# Mutating a minibinder against the ribonuclease P protein

The target was the ribonuclease P protein component from Mangrovibacterium.

Target sequence: MGEFCLSKSDRLHSKKLIGELFEQGESFFVFPLKVVFLKASFDDGKAVKAAFSVSKRNFKRAVKRNYLKRLMREAYRLNRPALSSFLDERGEQLSVMFIYAAKELRDYQTVEKGMLKALDKLKLMLGDPE

Starting binder sequence: MSKIDKQLLKWFDSDVKYAKEFYEENADDNSEEVKKIYKEILEAIKDFLLDTLEFYENGDGFDTDFEE

Folding the sequences together gives this model.
């Protein structure tokens, strides 16, 4: 009973969140990633809530999209503590969407290199908004 | 012009600037690899615009996982 309502509510919440990121957020490109982010307020004390997206136009097969999402998620998980600490010290919270923007599959090393640069750039843009 | 149209134009300009800077930073070595990556970045910029318009028009275009 409540499970069906929760599942539908989760999908509507997800679309609303992405829409807010696109309309109100900021963005930059660090190949192979496009990054969209927006300062937020969360009730659960988390510094960052991340999303990992892959283009359905560029990757028609779910297996490939899931592979790419896993690569981004792992690269973020292993390297996110510096961003989380930066935000915690500033009393700030962030919604961020990492989008795989390349047209070809890339290996983990390529994705992680882009993720490291993206996380550094996030700190730069958040620390100096002008 | 809509709010999202203005946002996408702003991001397009920023992304093209990134692509140009990437190419210029590597121009002395001007390898075929640098040129190939530059072209791929330009294609990626175009595809992101198309995917975002698809999202806005139809609520689709992206396959997204959310981290807790």
């Amino acid at each position: 009973m409540g499970e069906f309502c929760l599942s539908k509510s989760d999908r509507l919440h997800s679309k609303k969140l992405i829409g807010e990121l696109f309309e109100q957020g900021e963005s930059f490109f660090v190949f192979p990633l496009k990054v969209v982010f927006l300062k937020a307020s969360f009730d659960d004390g988390k510094a960052v809530k991340a999303a990992f997206s892959v283009s359905k136009r560029n990757f028609k097969r779910a297996v490939k999209r899931n592979y790419l999402k896993r690569l981004m998620r792992e690269a973020y998980r292993l390297n996110r503590p510096a961003l989380s600490s930066f935000l915690d010290e500033r009393g700030e919270q962030l919604s961020v969407m990492f989008i795989y923007a390349a047209k070809e599959l890339r290996d983990y090393q390529t994705v992680e290199k882009g993720m490291l640069k993206a996380l550094d750039k996030l700190k730069l843009m958040l620390g100096d908004p002008e | 012009m809509s709010k999202i149209d203005k946002q996408l134009l702003k991001w397009f300009d920023s992304d093209v600037k990134y692509a140009k800077e990437f190419y210029e930073e590597n121009a002395d070595d001007n390898s075929e690899e640098v040129k190939k990556i530059y072209k791929e970045i330009l294609e990626a910029i175009k595809d992101f615009l198309l995917d975002t318009l698809e999202f806005y028009e139809n609520g689709d275009g992206f396959d997204t996982d959310f981290e807790e």

Nothing was measured in a lab: every structure and every effect came from a computational prediction.

## I37T

We begin in the binder's second helix with I37T, which was predicted to be harmless. Threonine, branched like isoleucine, still rested against the target's F31, which may be why the added polarity mattered little. With no gain, the mutation was not kept.

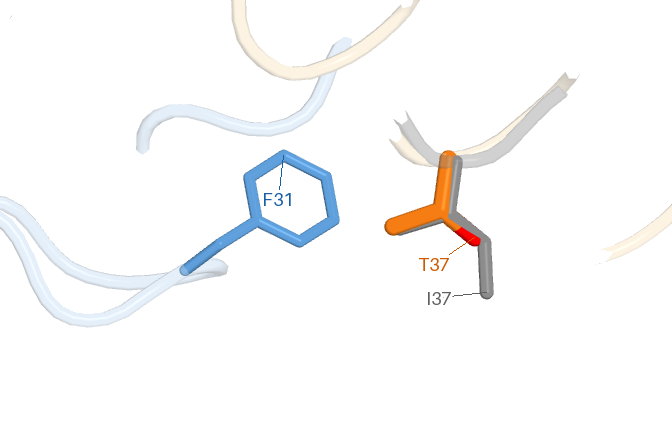
I37T beside target F31, with the old side chain in gray, the new one in orange and the target's residues in blue. Throughout, dashed lines are the polar contacts of just the one model drawn; a bond that most other predictions lack is treated as absent in the text.

## D60S

D60S, in the loop after that helix, left predicted binding about the same and was also dropped. The aspartate had formed a salt bridge with target K56, whereas serine found no lasting partner. That charge pair seemed dispensable.

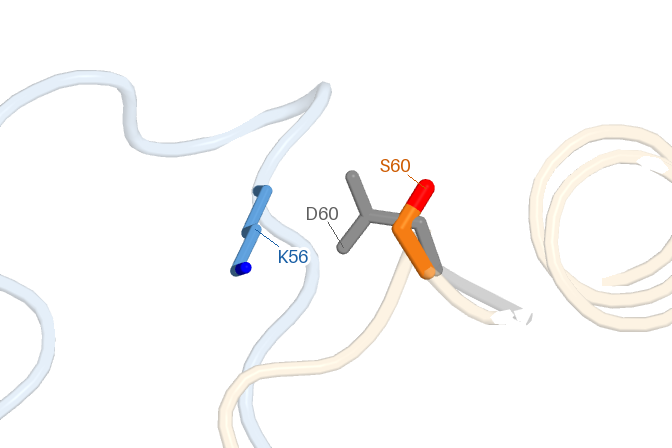
D60S with target K56.

## Y18L

In the first helix, Y18L was predicted to diminish binding and was discarded. The tyrosine had done two jobs, lying against target F29 and V30 and hydrogen bonding to the backbone of F31. Leucine, shorter and without a hydroxyl, did neither and only grazed target K121. Binder D15 and I37 also lost their contacts with this aromatic patch, suggesting that the tyrosine helped seat its neighbors.

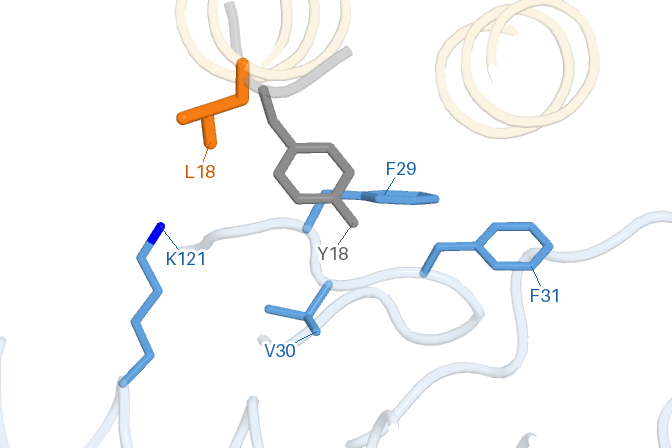
Y18L with target F29, V30, F31 and K121.

## Y56F

Y56F, at the end of the second helix, was predicted to boost binding, and this mutant became the best design so far. Tyrosine had only skimmed target G19 and E23, while phenylalanine settled against F22 and E23. Binder W11 also gained a hydrogen bond to target S27. Perhaps the hydroxyl had been a poor fit beside this largely nonpolar spot.

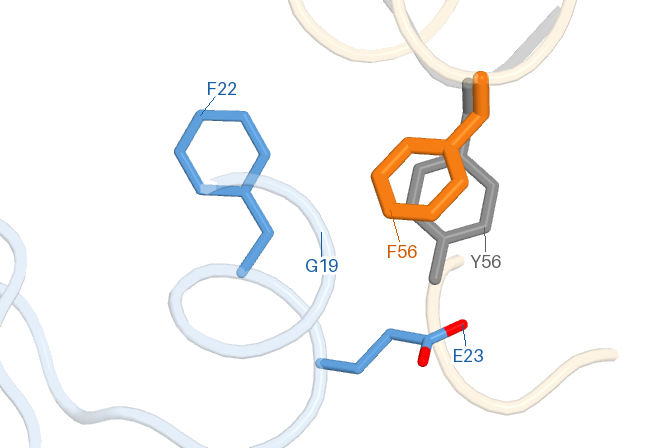
Y56F with target G19, F22 and E23.

## Q7N

On that new background, Q7N in the first helix was predicted to be harmless and was not retained. Glutamine had hydrogen bonded to the target backbone at F22, E23 and G25. The shorter asparagine reached only the first two, which apparently sufficed.

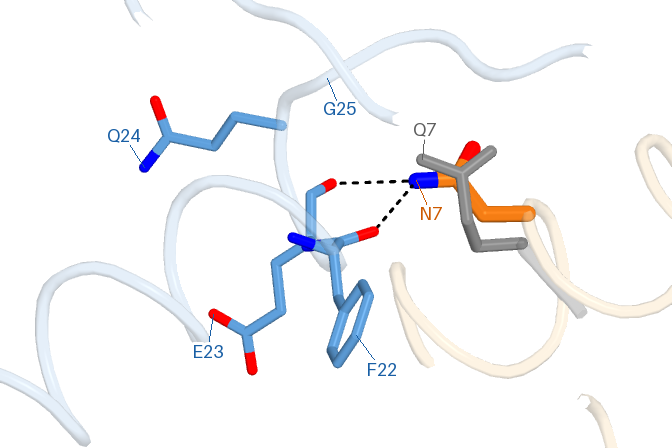
Q7N with target F22, E23, Q24 and G25.

## Q7N+A44G+D47T

The next mutant joined Q7N to A44G and D47T in the second helix. The combination was predicted to be helpful, and all three were carried forward with Y56F as the best design so far.

Binder N7 again bonded to the backbone of target F22 and E23. Glycine at 44 gave up most of alanine's contact with target F29 and A101. Threonine at 47 lost aspartate's salt bridge to target K103, but stayed against N58 and hydrogen bonded to it. Elsewhere, binder E40 gained contact with target E104, and binder F48 with target V36. Since Q7N alone had been neutral, the gain plausibly involved the second helix sitting differently, but neither mutation there was tested alone.

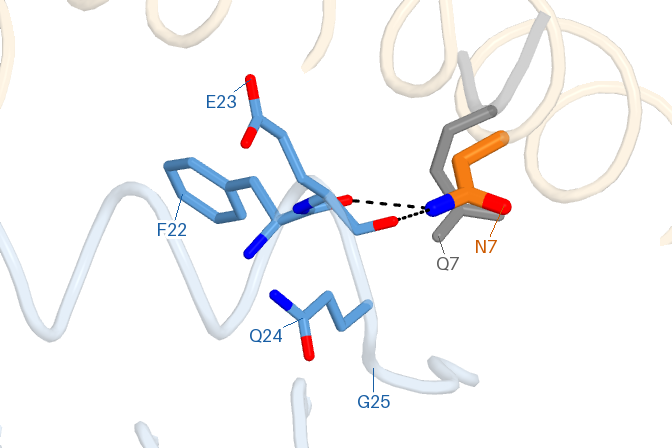
Q7N from the triple mutant, with target F22, E23, Q24 and G25.

## F62Y

Predicted binding held steady with F62Y, in the binder's strand, so phenylalanine stayed. Both rings nestled among target F22, S53, M97 and I99. The site seemed to have room for a hydroxyl without rewarding it.

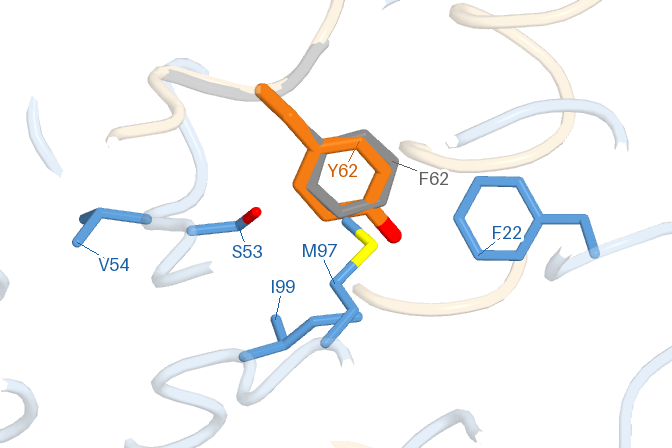
F62Y with target F22, S53, V54, M97 and I99.

## D15S+Y18Q+F55L

D15S and Y18Q in the first helix, together with F55L in the second, were predicted to be very harmful and were rejected. Serine reduced a salt bridge with target K34 to a hydrogen bond. Glutamine touched target F28 and F29 and bonded to the F29 backbone, but lost tyrosine's hold on V30 and F31. Leucine kept target I18 and F22 while losing K15 and G19.

Two aromatic rings and a charge pair thus went at once. The earlier Y18L result made position 18 a suspect, but the blame could not be apportioned.

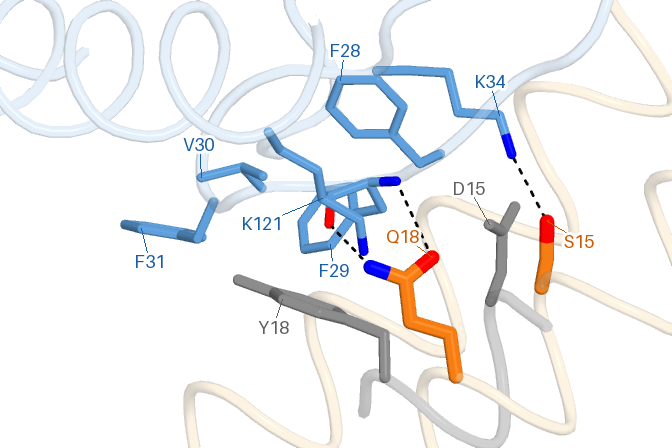
Y18Q and D15S with target F28, F29, V30, F31, K34 and K121.

## S2T

S2T, in the loop at the binder's start, was predicted to be harmless and was left behind. Neither residue made a lasting contact with the target, so an extra methyl group presumably had little to act on.

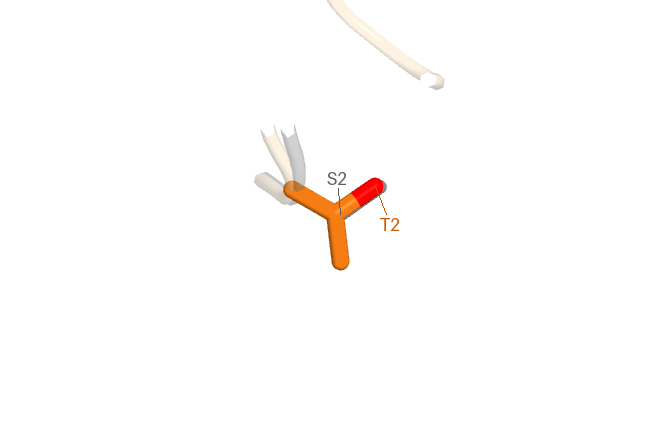
S2T, with no target residue near enough to draw.

## I45E

I45E, midway along the second helix, was predicted to diminish binding sharply and was discarded. Isoleucine had leaned on the ring of target F29. Glutamate traded that for a salt bridge with K34, and binder F48 lost touch with target V36. The likely lesson is that a charge in a hydrophobic patch can cost more, through lost packing and lost hydration, than a salt bridge repays.

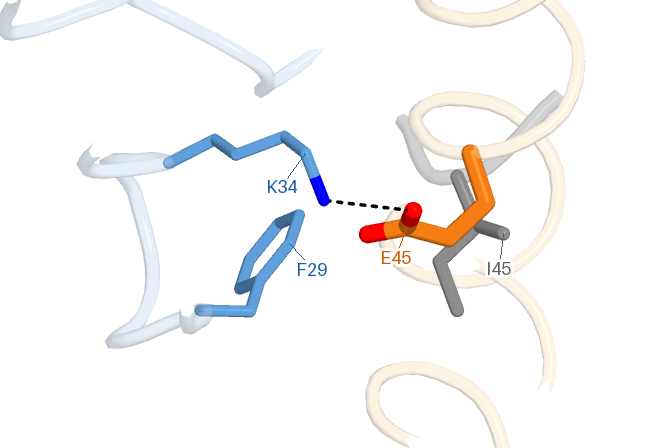
I45E with target F29 and K34.

## F12R+N30D+I37T

F12R in the first helix, N30D in the following loop and I37T in the second helix were jointly predicted to be harmless, and none was kept. Binder positions 12 and 30 had no stable target partner before or after, and threonine again preserved the contact with target F31. Binder T47 lost its hydrogen bond to target N58 at no evident cost.

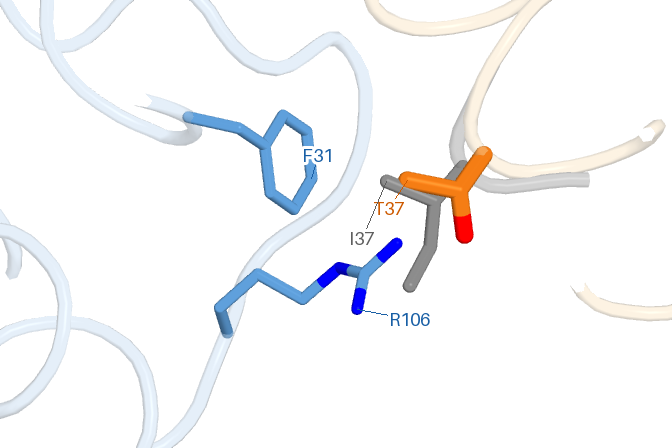
I37T from the triple mutant, with target F31 and R106.

## E68Q

At the binder's terminal residue, E68Q made no real difference to predicted binding and was not adopted. Glutamate had only brushed target K46, while glutamine hydrogen bonded to it through its own backbone. Such a bond needs no particular side chain, which may explain the indifference.

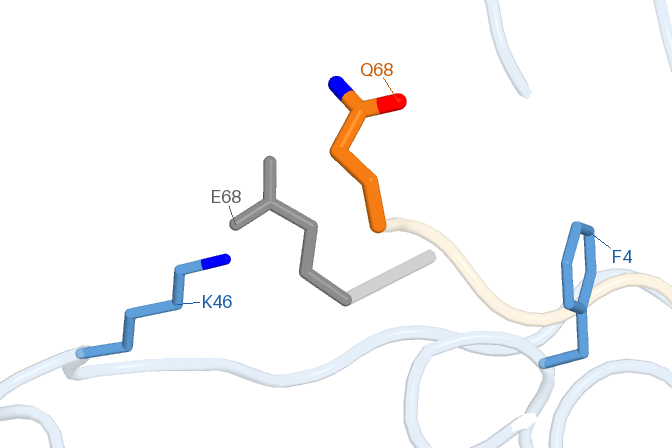
E68Q with target F4 and K46.

## I37T

I37T alone, now in the second helix of the best design so far, was again predicted to be harmless. The contact with target F31 survived and nothing else shifted. Isoleucine remained in the design.

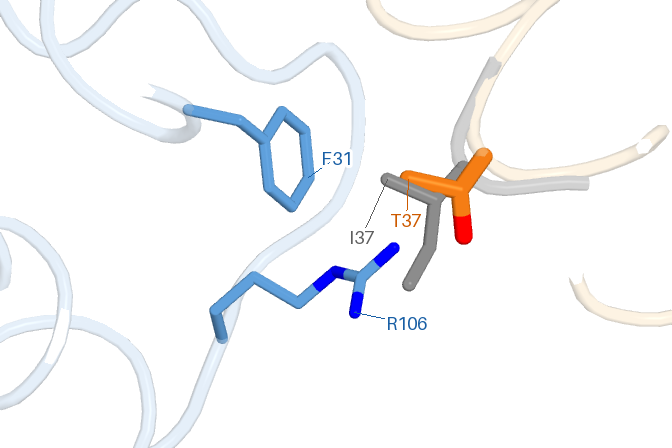
I37T with target F31 and R106.

## Y18K+E54D+F56D

Combining Y18K in the first helix with E54D and F56D in the second was predicted to diminish binding greatly, and the mutant was dropped. Lysine abandoned tyrosine's contacts with target F29, V30 and F31, and put a positive charge near target K121. Aspartate at 56 lost the ring's contacts with target F22 and E23. Aspartate at 54 did gain a salt bridge to target R57, which glutamate had scarcely reached. Lost packing and charge repulsion probably outweighed it, though no mutation was isolated.

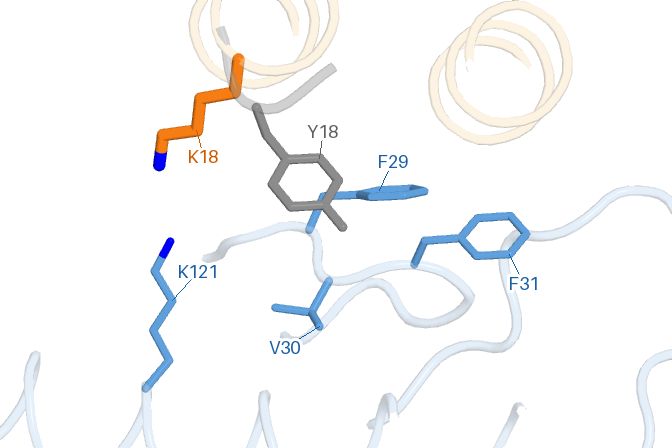
Y18K with target F29, V30, F31 and K121.

## S31E

S31E, at the start of the second helix, was predicted to be harmless and was not kept. Neither side chain engaged the target steadily. The hydrogen bond between binder T47 and target N58 disappeared again, another hint that it was not essential.

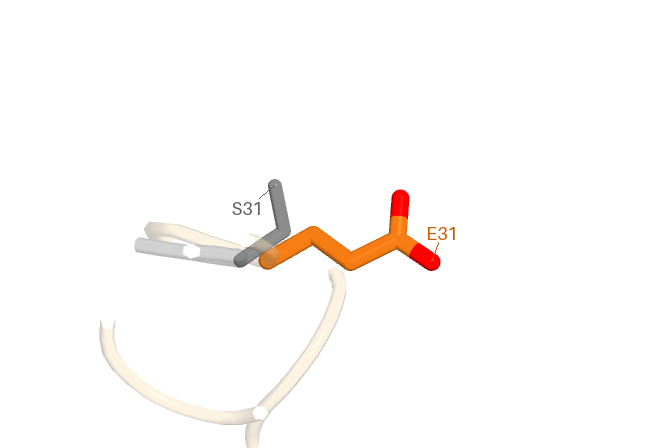
S31E, with no target residue close enough to show.

## F66W

Enlarging a ring in the binder's strand with F66W left predicted binding much as it was, so phenylalanine stayed. It had lain against target S14, I18 and A51. Tryptophan instead touched L17, A50 and A51 and hydrogen bonded to S14, apparently an even exchange.

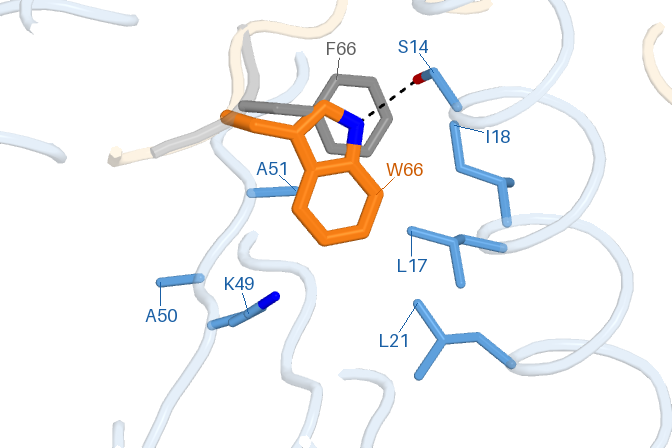
F66W with target residues including S14, L17, I18, A50 and A51.

## N7L

Back in the first helix, N7L was predicted to be harmful and was rejected. Leucine is close to asparagine in size and touched target E23, but its side chain could not hydrogen bond to the backbone of F22 and E23. Binder I4 also lost contact with target F22. Since glutamine and asparagine had served about equally, the amide seemed to be what counted.

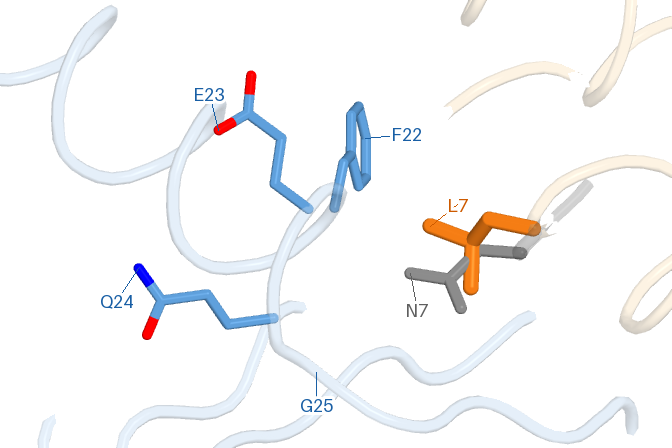
N7L with target F22, E23, Q24 and G25.

## F56A

F56A, which removed the ring at the end of the second helix, was predicted to be harmless, though it was not adopted. Alanine lost the contacts with target F22 and E23, while binder E54 gained a salt bridge to target R57.

This complicated the reading of Y56F, because the ring's packing proved expendable. Shedding tyrosine's hydroxyl may have mattered more, or the new salt bridge may have compensated here. The contacts did not settle it.

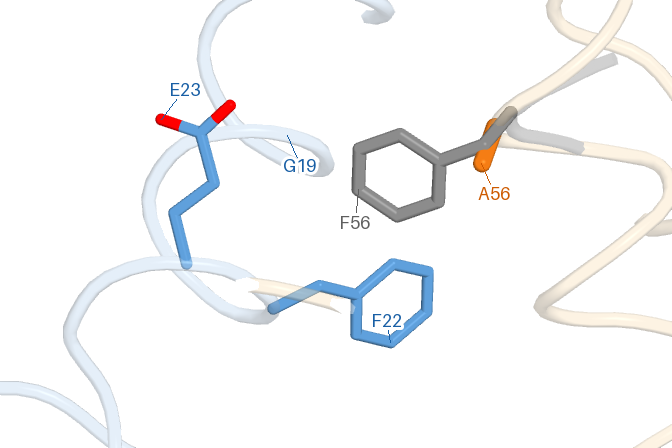
F56A with target G19, F22 and E23.

## W11F+F55W+E67L

W11F in the first helix, F55W in the second and E67L in the strand were together predicted to diminish binding, and were not kept. Phenylalanine at 11 retained target F22, E26 and S27 and added G25 and V36. Tryptophan at 55 touched the same target residues as before. Leucine at 67 lost glutamate's packing and backbone pairing with target A50, along with its salt bridge to R80. A loosened strand end was one plausible cause, but the aromatic swaps could not be ruled out.

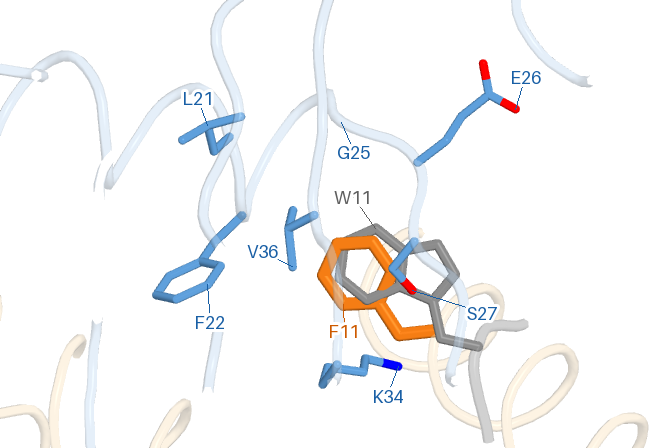
W11F with target residues including F22, G25, E26, S27 and V36.

## Q7N+A44G+D47T+Y56F

The best design overall carried Q7N+A44G+D47T+Y56F. It was predicted to bind better than the starting design, and its interface was modelled with confidence.

Final binder sequence: MSKIDKNLLKWFDSDVKYAKEFYEENADDNSEEVKKIYKEILEGIKTFLLDTLEFFENGDGFDTDFEE

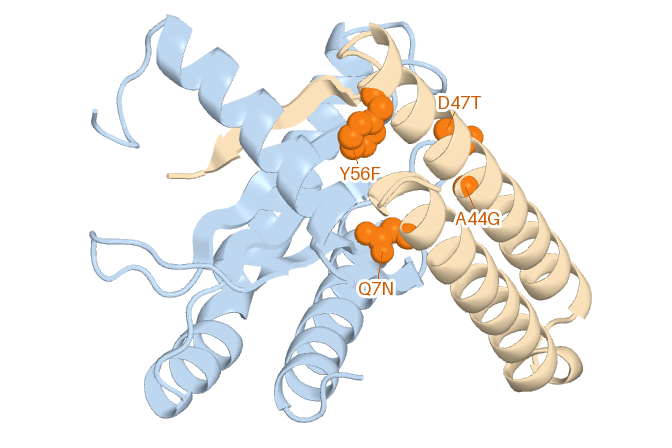
The whole final complex, with the target in pale blue, the binder in pale orange and the side chains that differ from the start as orange spheres.

## What the predictions favored

The favored design covered two hydrophobic patches. Around target F22 it placed binder I4, W11, F48, T52, F55, F56 and F62, although position 56 also accepted alanine and position 62 tyrosine. Around target F29 and F31 it placed binder Y18, I37, I41 and I45. Here the predictions favored tyrosine at 18, with its ring and hydrogen bond, and a nonpolar side chain at 45, while 37 tolerated threonine.

Polar contacts surrounded these patches. Binder position 7 did best with an amide that could reach the target backbone, and G44 and T47 were favored as part of a combination. The binder's strand and the loop before it paired with the target backbone through G61, D63, D65 and E67, with either aromatic residue tried fitting at 66. Acidic binder residues D15, E40, D51, D63, D65 and E67 met target lysines and arginines, though none was tested alone. Binder positions 2, 12, 30, 31, 60 and 68 were indifferent to the mutations tried.

The predictions argued against replacing binder Y18, exchanging the amide at 7 for a hydrophobic side chain, or putting a charge at 45, even one that gained a salt bridge.